The target is a deazaflavin-dependent nitroreductase from Streptomyces.

Target sequence: MHRLTRGKVLLSARMLPGVILTARGAKTGEPRTTPLACMPEDGGVSWLLIGSNFGRPGHPAWTGNLLKNPDADVSWQGQDIAVRARLLEGAERAAAWQAVLRFWPPYATYQARIEREIRLFRLERR

Starting minibinder sequence: MPFTKEEIREMLIPFLKMAIKYLKSKGFSDEKIREQLLFNIDEALEPFGDEDFLEMTEEDLDELIQ

The two are predicted to dock like this:
Amino acid sequence: MHRLTRGKVLLSARMLPGVILTARGAKTGEPRTTPLACMPEDGGVSWLLIGSNFGRPGHPAWTGNLLKNPDADVSWQGQDIAVRARLLEGAERAAAWQAVLRFWPPYATYQARIEREIRLFRLERR
Amino acid sequence: MPFTKEEIREMLIPFLKMAIKYLKSKGFSDEKIREQLLFNIDEALEPFGDEDFLEMTEEDLDELIQ
């Protein structure tokens, strides 16, 4: 009922920490602001952002924006922080993905629904 | 465990609230806030092809901005 029902997934989402990402649009170059759930690392030294798009087939636009324009900003706990996004690949991605699944298991369900690999970014303070 | 459209809507609301408060604190007008966040909503939800669901989510955004 609680954490394993439809309603409980929504409660879990309300408990997820979030950032507000501002990144330049890949096509326009204009700032685009997106609220996102995140996995903070080491208490907010860095953040993992997960491009799951609720298990939909396409990559979310913010991931393409970060690939083209990796210097971005996050608002975290009321502070604006300059960051640089790095797409995780290979063994580094594999380790981070395992951490993400421990953090919020439903991301595995999203990955199972789609053929694309979910893009995983580490945002580091710059 | 896949989420229904209604569950996705309910998951979006807290994040929209957070973003609205942030953008208001930066001096953005209600119109600019709507433009920024509607783009995110439309992009995320357009592939569902459900115009009623999209309109309902846009109404949620408009209520939250007010």

Nothing here is measured in a laboratory: the structures are computed, and each outcome is judged by a predicted score for the interface.

## Step 1: A19V and P47Y

With A19V and P47Y, the binder ranks far lower than the starting design, which remains the running best. A19 in helix 1 rests on target P35, and P47 in helix 2 on target R56. Both replacements are bulkier and may crowd these sites, but the variant has no reliable pose to confirm this.

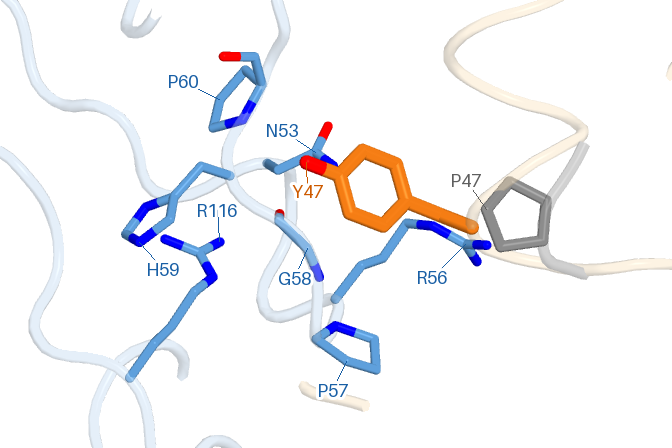
P47Y, overlaid on the earlier pose near target R56 and P60, with the old side chain gray, the new one orange and target residues blue. The close-ups each come from a single predicted structure, whose polar contacts are dashed; a bond that most other predictions lack is treated as absent in the text.

## Step 2: I13Y and E43D

The pair I13Y and E43D is predicted to bind better and becomes the running best. Position 13 makes no stable target contact with either residue. D43 retains the glutamate's hydrogen bond to the backbone of target A61 and also packs against that residue, suggesting that the shorter acid fits more closely.

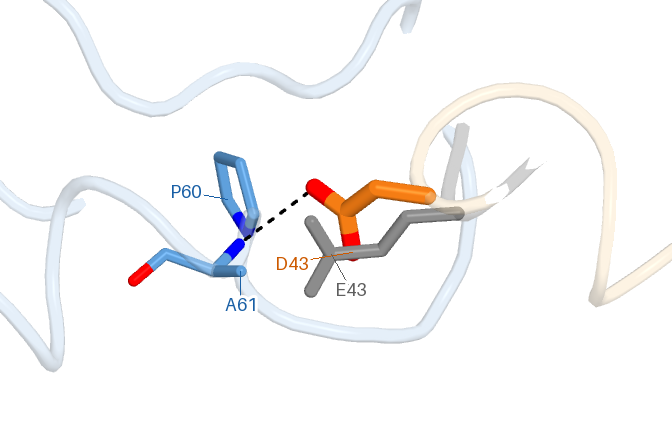
E43D beside target P60 and A61.

## Step 3: Y22H and N40S

Together, Y22H and N40S are far inferior by the score and are dropped. Histidine still lies against target I20 and S75, but exchanges the tyrosine's hydrogen bond to target D80 for one to S75. Serine keeps the bond to the target T33 backbone and loses that to T34. Binder F3, I8 and F39 also lose packing, so the cost may be distributed.

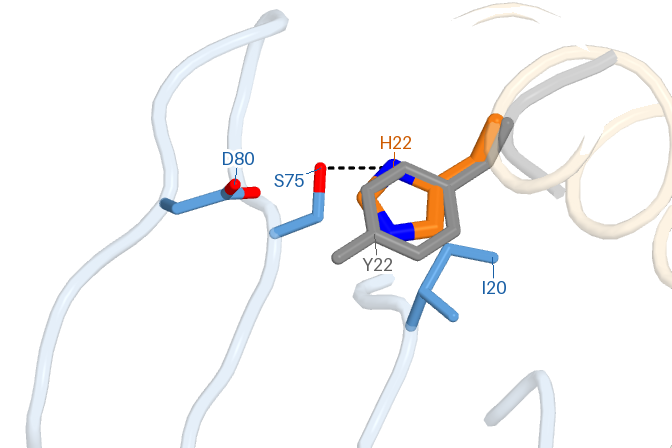
Y22H among target I20, S75 and D80.

## Step 4: F15S and K26M

Introducing F15S and K26M gives a far lower rank, leaving the running best unchanged. F15 covers target P35, L36 and A37, while K26 forms a salt bridge with target D80. Serine offers little nonpolar surface and methionine no charge, so either could explain why the binder cannot be placed with confidence.

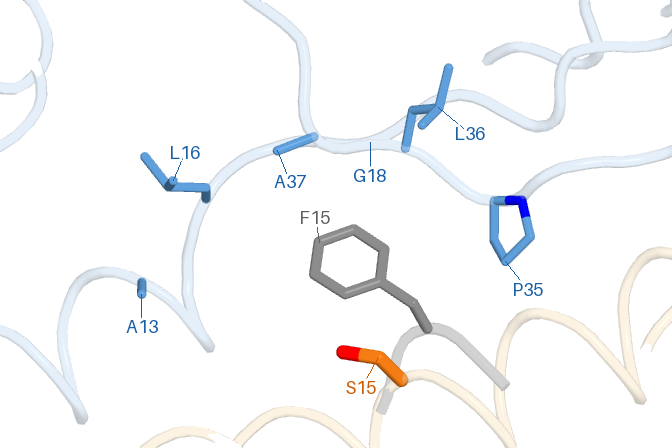
F15S, overlaid on the earlier pose near target P35, L36 and A37.

## Step 5: F3Q, E10D, Y22F and A44L

The variant carrying F3Q, E10D, Y22F and A44L is predicted to bind far worse and is discarded. Its pose is uncertain. Glutamine puts a polar group where F3 meets target V9, L10 and Y110, and F22 lacks the hydroxyl that bonds to target D80. Binder E10 and A44 only graze the target beforehand, although leucine at 44 could crowd it.

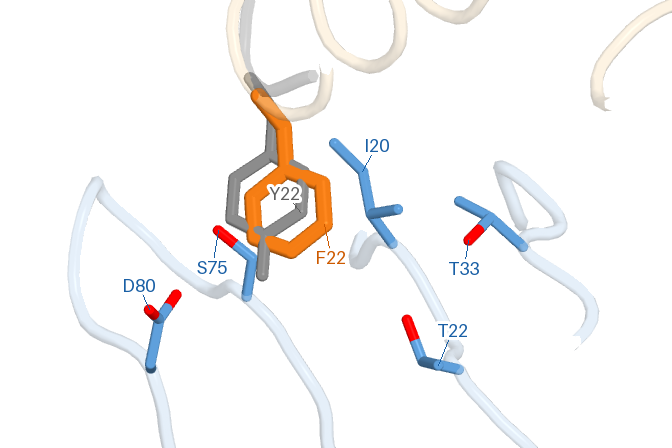
Y22F near target I20, S75 and D80.

## Step 6: M1E and F15L

Combining M1E with F15L is superior by the score, and both mutations are carried forward. Leucine preserves packing on target P35 and L36 while giving up A37, so an aromatic ring appears unnecessary here. E1 makes backbone hydrogen bonds to target R6 and R113, which methionine only brushes. Its negative charge may also suit these arginines.

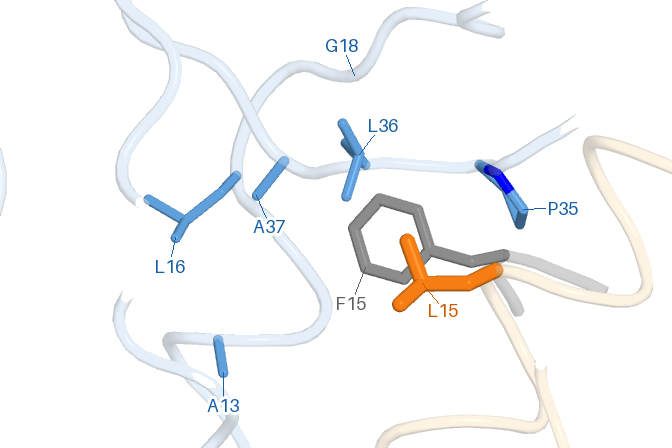
F15L beside target P35, L36 and A37.

## Step 7: L12K and D43M

L12K with D43M ranks far lower, and the running best stands. Lysine still lies against target F54, but brings a charge to an aromatic surface. Methionine cannot reproduce the aspartate's hydrogen bond to target A61; it leaves P60 and A61 and only skims target K27. The binder shifts, plausibly because helix 2 has lost an anchor.

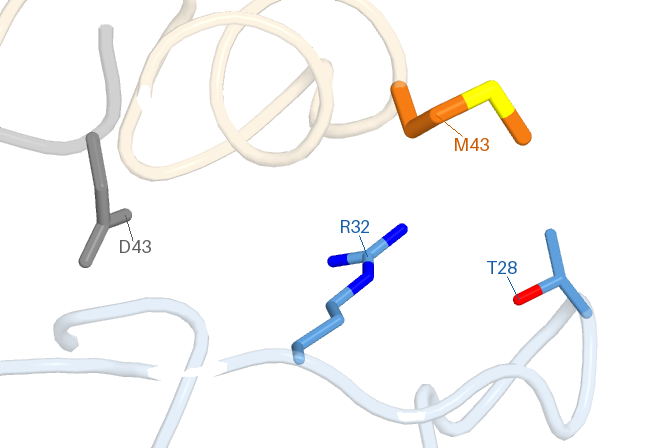
D43M near target T28 and R32, with the old binder overlaid on the new pose.

## Step 8: F3N and L23A

Predicted binding is far worse with F3N and L23A, and neither is kept. Asparagine replaces a ring that contacts target R6, L10 and Y110, while alanine shortens the side chain resting on target T33. No dependable pose emerges, perhaps because nonpolar surface is removed at two separate sites.

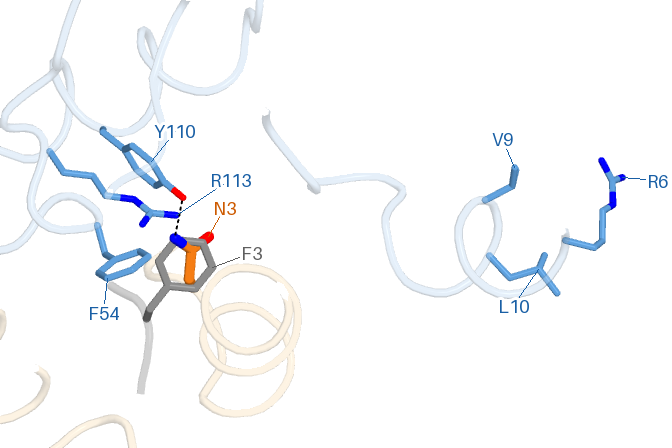
F3N near target R6, L10 and Y110.

## Step 9: P2E, E10L, L15M and F39W

The set P2E, E10L, L15M and F39W is far inferior by the score and is set aside. E2, M15 and W39 retain their predecessors' contacts, and binder L10 gains a backbone hydrogen bond to target R14. Elsewhere, binder E1 loses its bond to target R6, and binder I8 leaves target R56. These modest changes do not readily explain so large a drop.

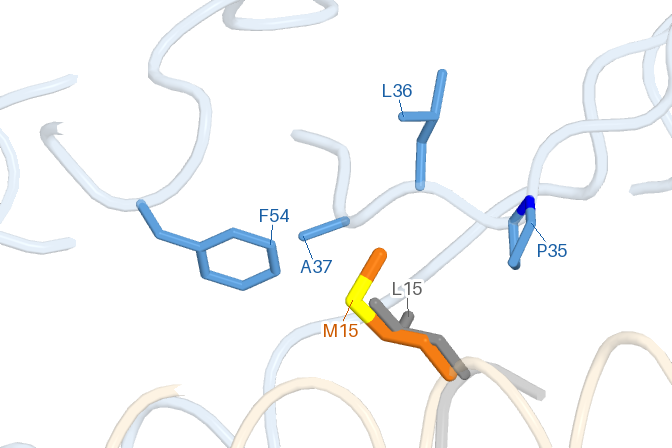
L15M beside target P35, L36 and A37.

## Step 10: E1L, E10P, N40H and D43F

With E1L, E10P, N40H and D43F, the design ranks far below the running best and is rejected. No reliable pose is found. Rings replace N40 and D43, the small polar residues that bond to the target backbone at T33 and A61. Proline may also distort helix 1, and L1 removes an acid near target arginines.

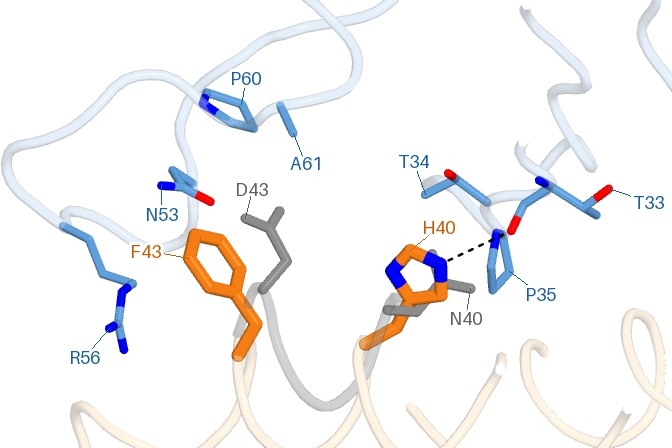
N40H and D43F near target T33, T34, P60 and A61.

## Step 11: F3L and E58Y

F3L and E58Y together rank higher, giving a new running best. Leucine keeps the contact with target Y110 and trades target R6 and L10 for F54, so a compact aliphatic group may fit well between the two aromatics. Position 58 in helix 3 has no persistent target contact, though an indirect contribution cannot be excluded.

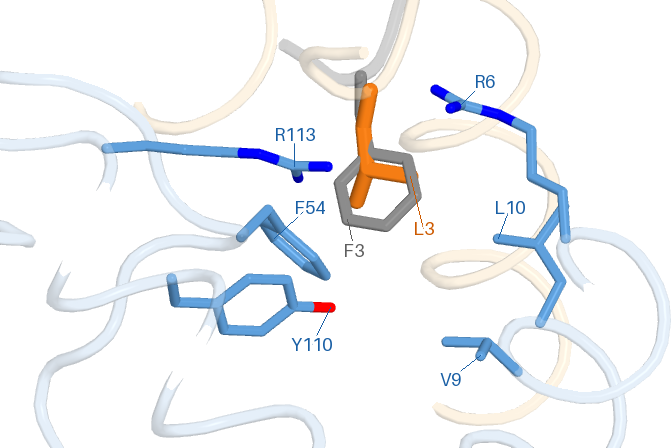
F3L near target F54 and Y110.

## Step 12: N40A and T57V

The double mutant N40A, T57V is predicted to bind far worse and is not retained. Alanine still touches target T34 but loses the hydrogen bond to the T33 backbone, and binder I8 leaves target F54 and R56. Position 57 has no stable target contact, which points tentatively to position 40, although T57V could disturb the binder's fold.

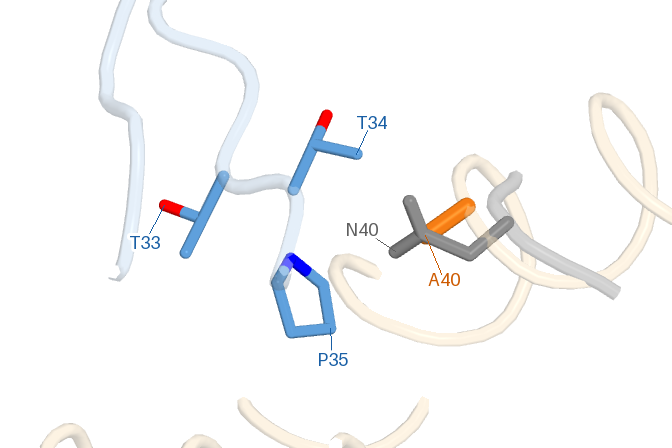
N40A beside target T33, T34 and P35.

## Step 13: L12A and D43N

A far lower rank follows L12A and D43N, so the running best is unchanged. Alanine removes most of the side chain lying against target F54. Asparagine preserves the aspartate's size but not its charge, which may weaken the bond to the target A61 backbone. The pose is too uncertain to distinguish these explanations.

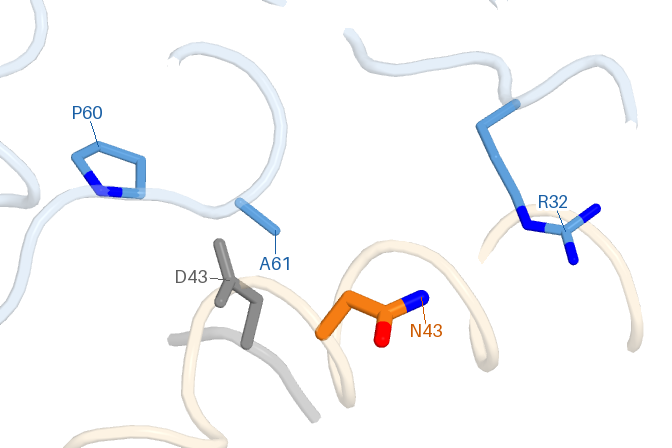
D43N near target R32, P60 and A61.

## Step 14: L3M, L16M, Y22R and F48M

The combination of L3M, L16M, Y22R and F48M is inferior by the score and is dropped. Arginine forms a salt bridge with target D80 and hydrogen bonds to S75 and the G78 backbone. M3 and M48 keep the earlier contacts, while M16 loses a marginal one. Binder E1, P2 and E7 all lose contacts with target R6, which may outweigh the arginine's gains.

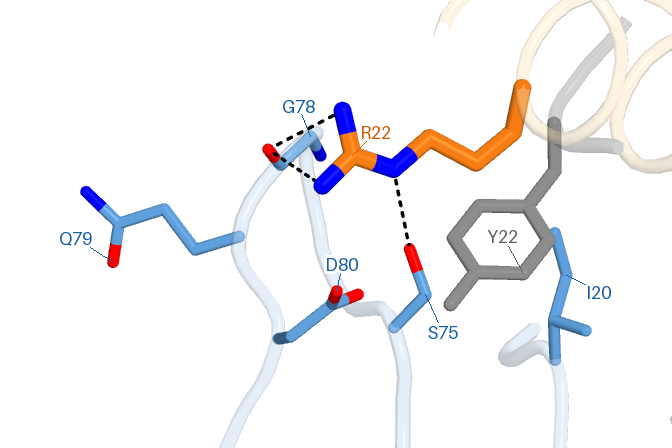
Y22R among target I20, S75, G78 and D80.

## Step 15: L3F and E7Q

Restoring phenylalanine through L3F, alongside E7Q, ranks far lower, and neither mutation is adopted. F3 touches target Y110 but not F54. Glutamine loses the salt bridge to target R6 and the packing on R6 and L10. Since earlier running bests tolerate F3, the lost charge is a plausible contributor.

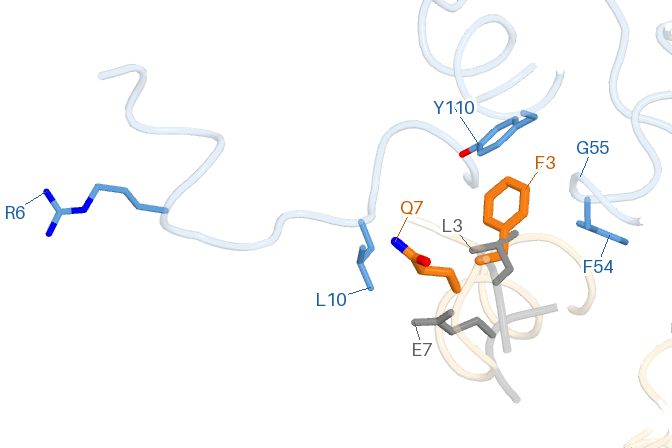
L3F and E7Q near target R6, L10, F54 and Y110.

## Step 16: P14M and A19V

The binder with P14M and A19V is predicted to bind far worse and is discarded. Methionine loses the proline's contact with target R14, valine remains on target P35, and the pose shifts. A19V also features in the large drop of step 1, hinting that space beside P35 is limited, but it is never tested alone.

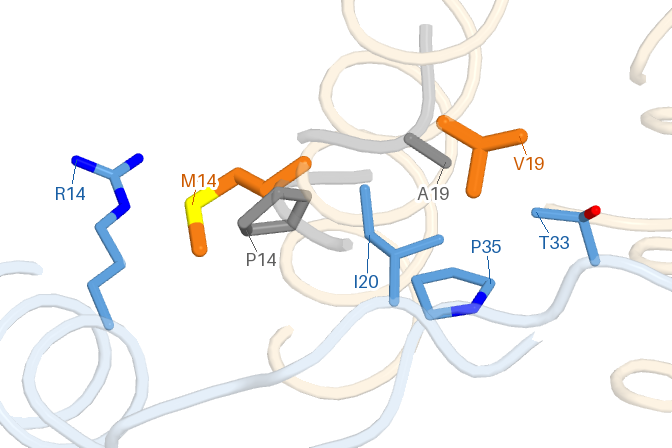
A19V and P14M near target R14, I20 and P35.

## Step 17: P14N, L16N, Y22R and L23M

P14N, L16N, Y22R and L23M are jointly superior by the score and form the new running best. Arginine again engages target S75, G78 and D80 while packing on I20. M23 stays on target T33, N14 contacts target L11 in place of R14, and N16 remains peripheral. The pose shifts: binder E1 and P2 leave target R6, with E1 bonding to R14 and P2 settling on T109 and Y110. Because Y22R also occurs in the lower-ranked step 14, the gain probably depends on the combination.

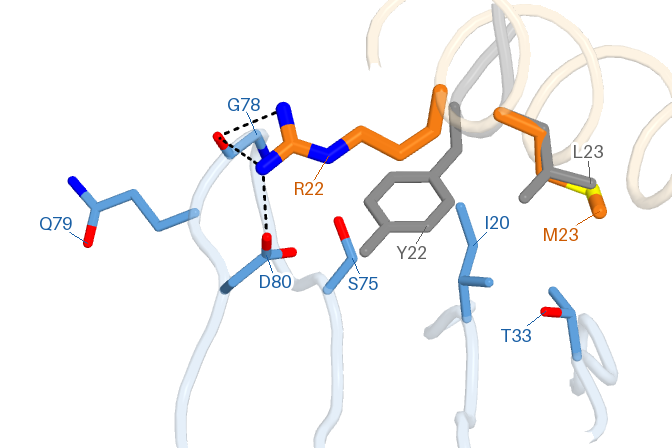
Y22R and L23M near target I20, T33, S75, G78 and D80.

## Step 18: P2T and N40S

With P2T and N40S the score is essentially unchanged, and the running best is retained. Threonine keeps target T109 and Y110 but loses R113. Serine still touches target T34 without bonding to the T33 backbone. That bond therefore seems dispensable in this context, which cautions against blaming position 40 alone for steps 3 and 12.

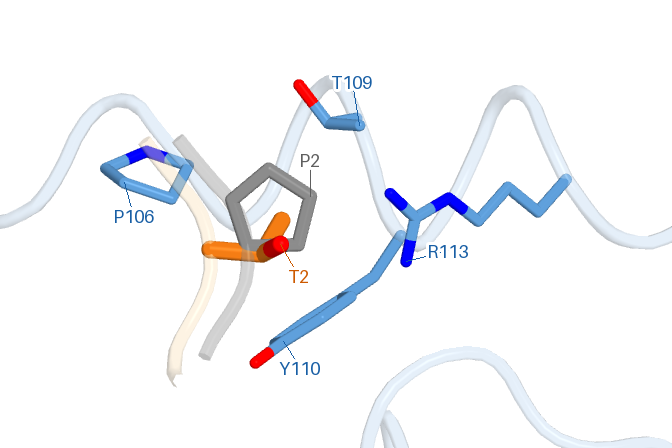
P2T near target T109, Y110 and R113.

## The resulting interface

The best design overall comes from step 17 and accumulates the mutations of steps 2, 6, 11 and 17. It ranks far higher than the start, and its interface is predicted with confidence.

Final sequence: EPLTKEEIREMLYNLNKMAIKRMKSKGFSDEKIREQLLFNIDDALEPFGDEDFLEMTYEDLDELIQ

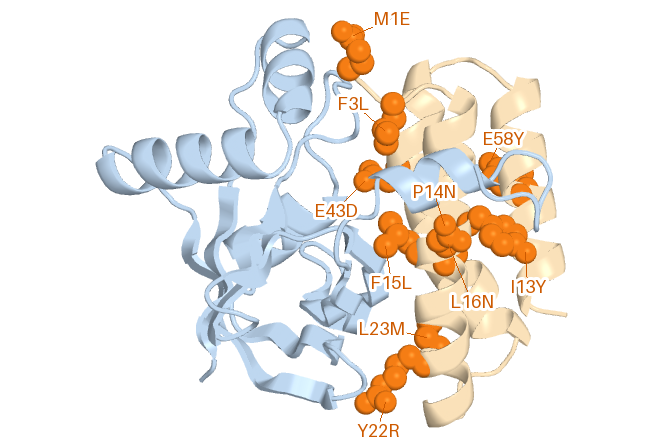
The final complex, with the target pale blue, the binder pale orange and side chains that differ from the start as orange spheres.

Although no mutation is tested alone, the predictions favor a nonpolar face on the binder: L3, I8, M11 and L12 around target F54, L15 on target P35 and L36, a small A19 against target I20 and P35, and leucine or methionine at 23 on target T33.

Around this face, they favor complementary polar groups. Binder R22 and K26 pair with target D80, and binder E7 and E35 with target R14 and R32. A short acid at 43 suits the target A61 backbone, while Q36 and N40 bond to the target T33 backbone, with serine tolerated at 40 in the final context.

The predictions disfavor variants with polar residues at 3 or 15, lysine or alanine at 12, valine at 19, or rings at 40 and 43, as well as those that remove the charge at 7, 26 or 43.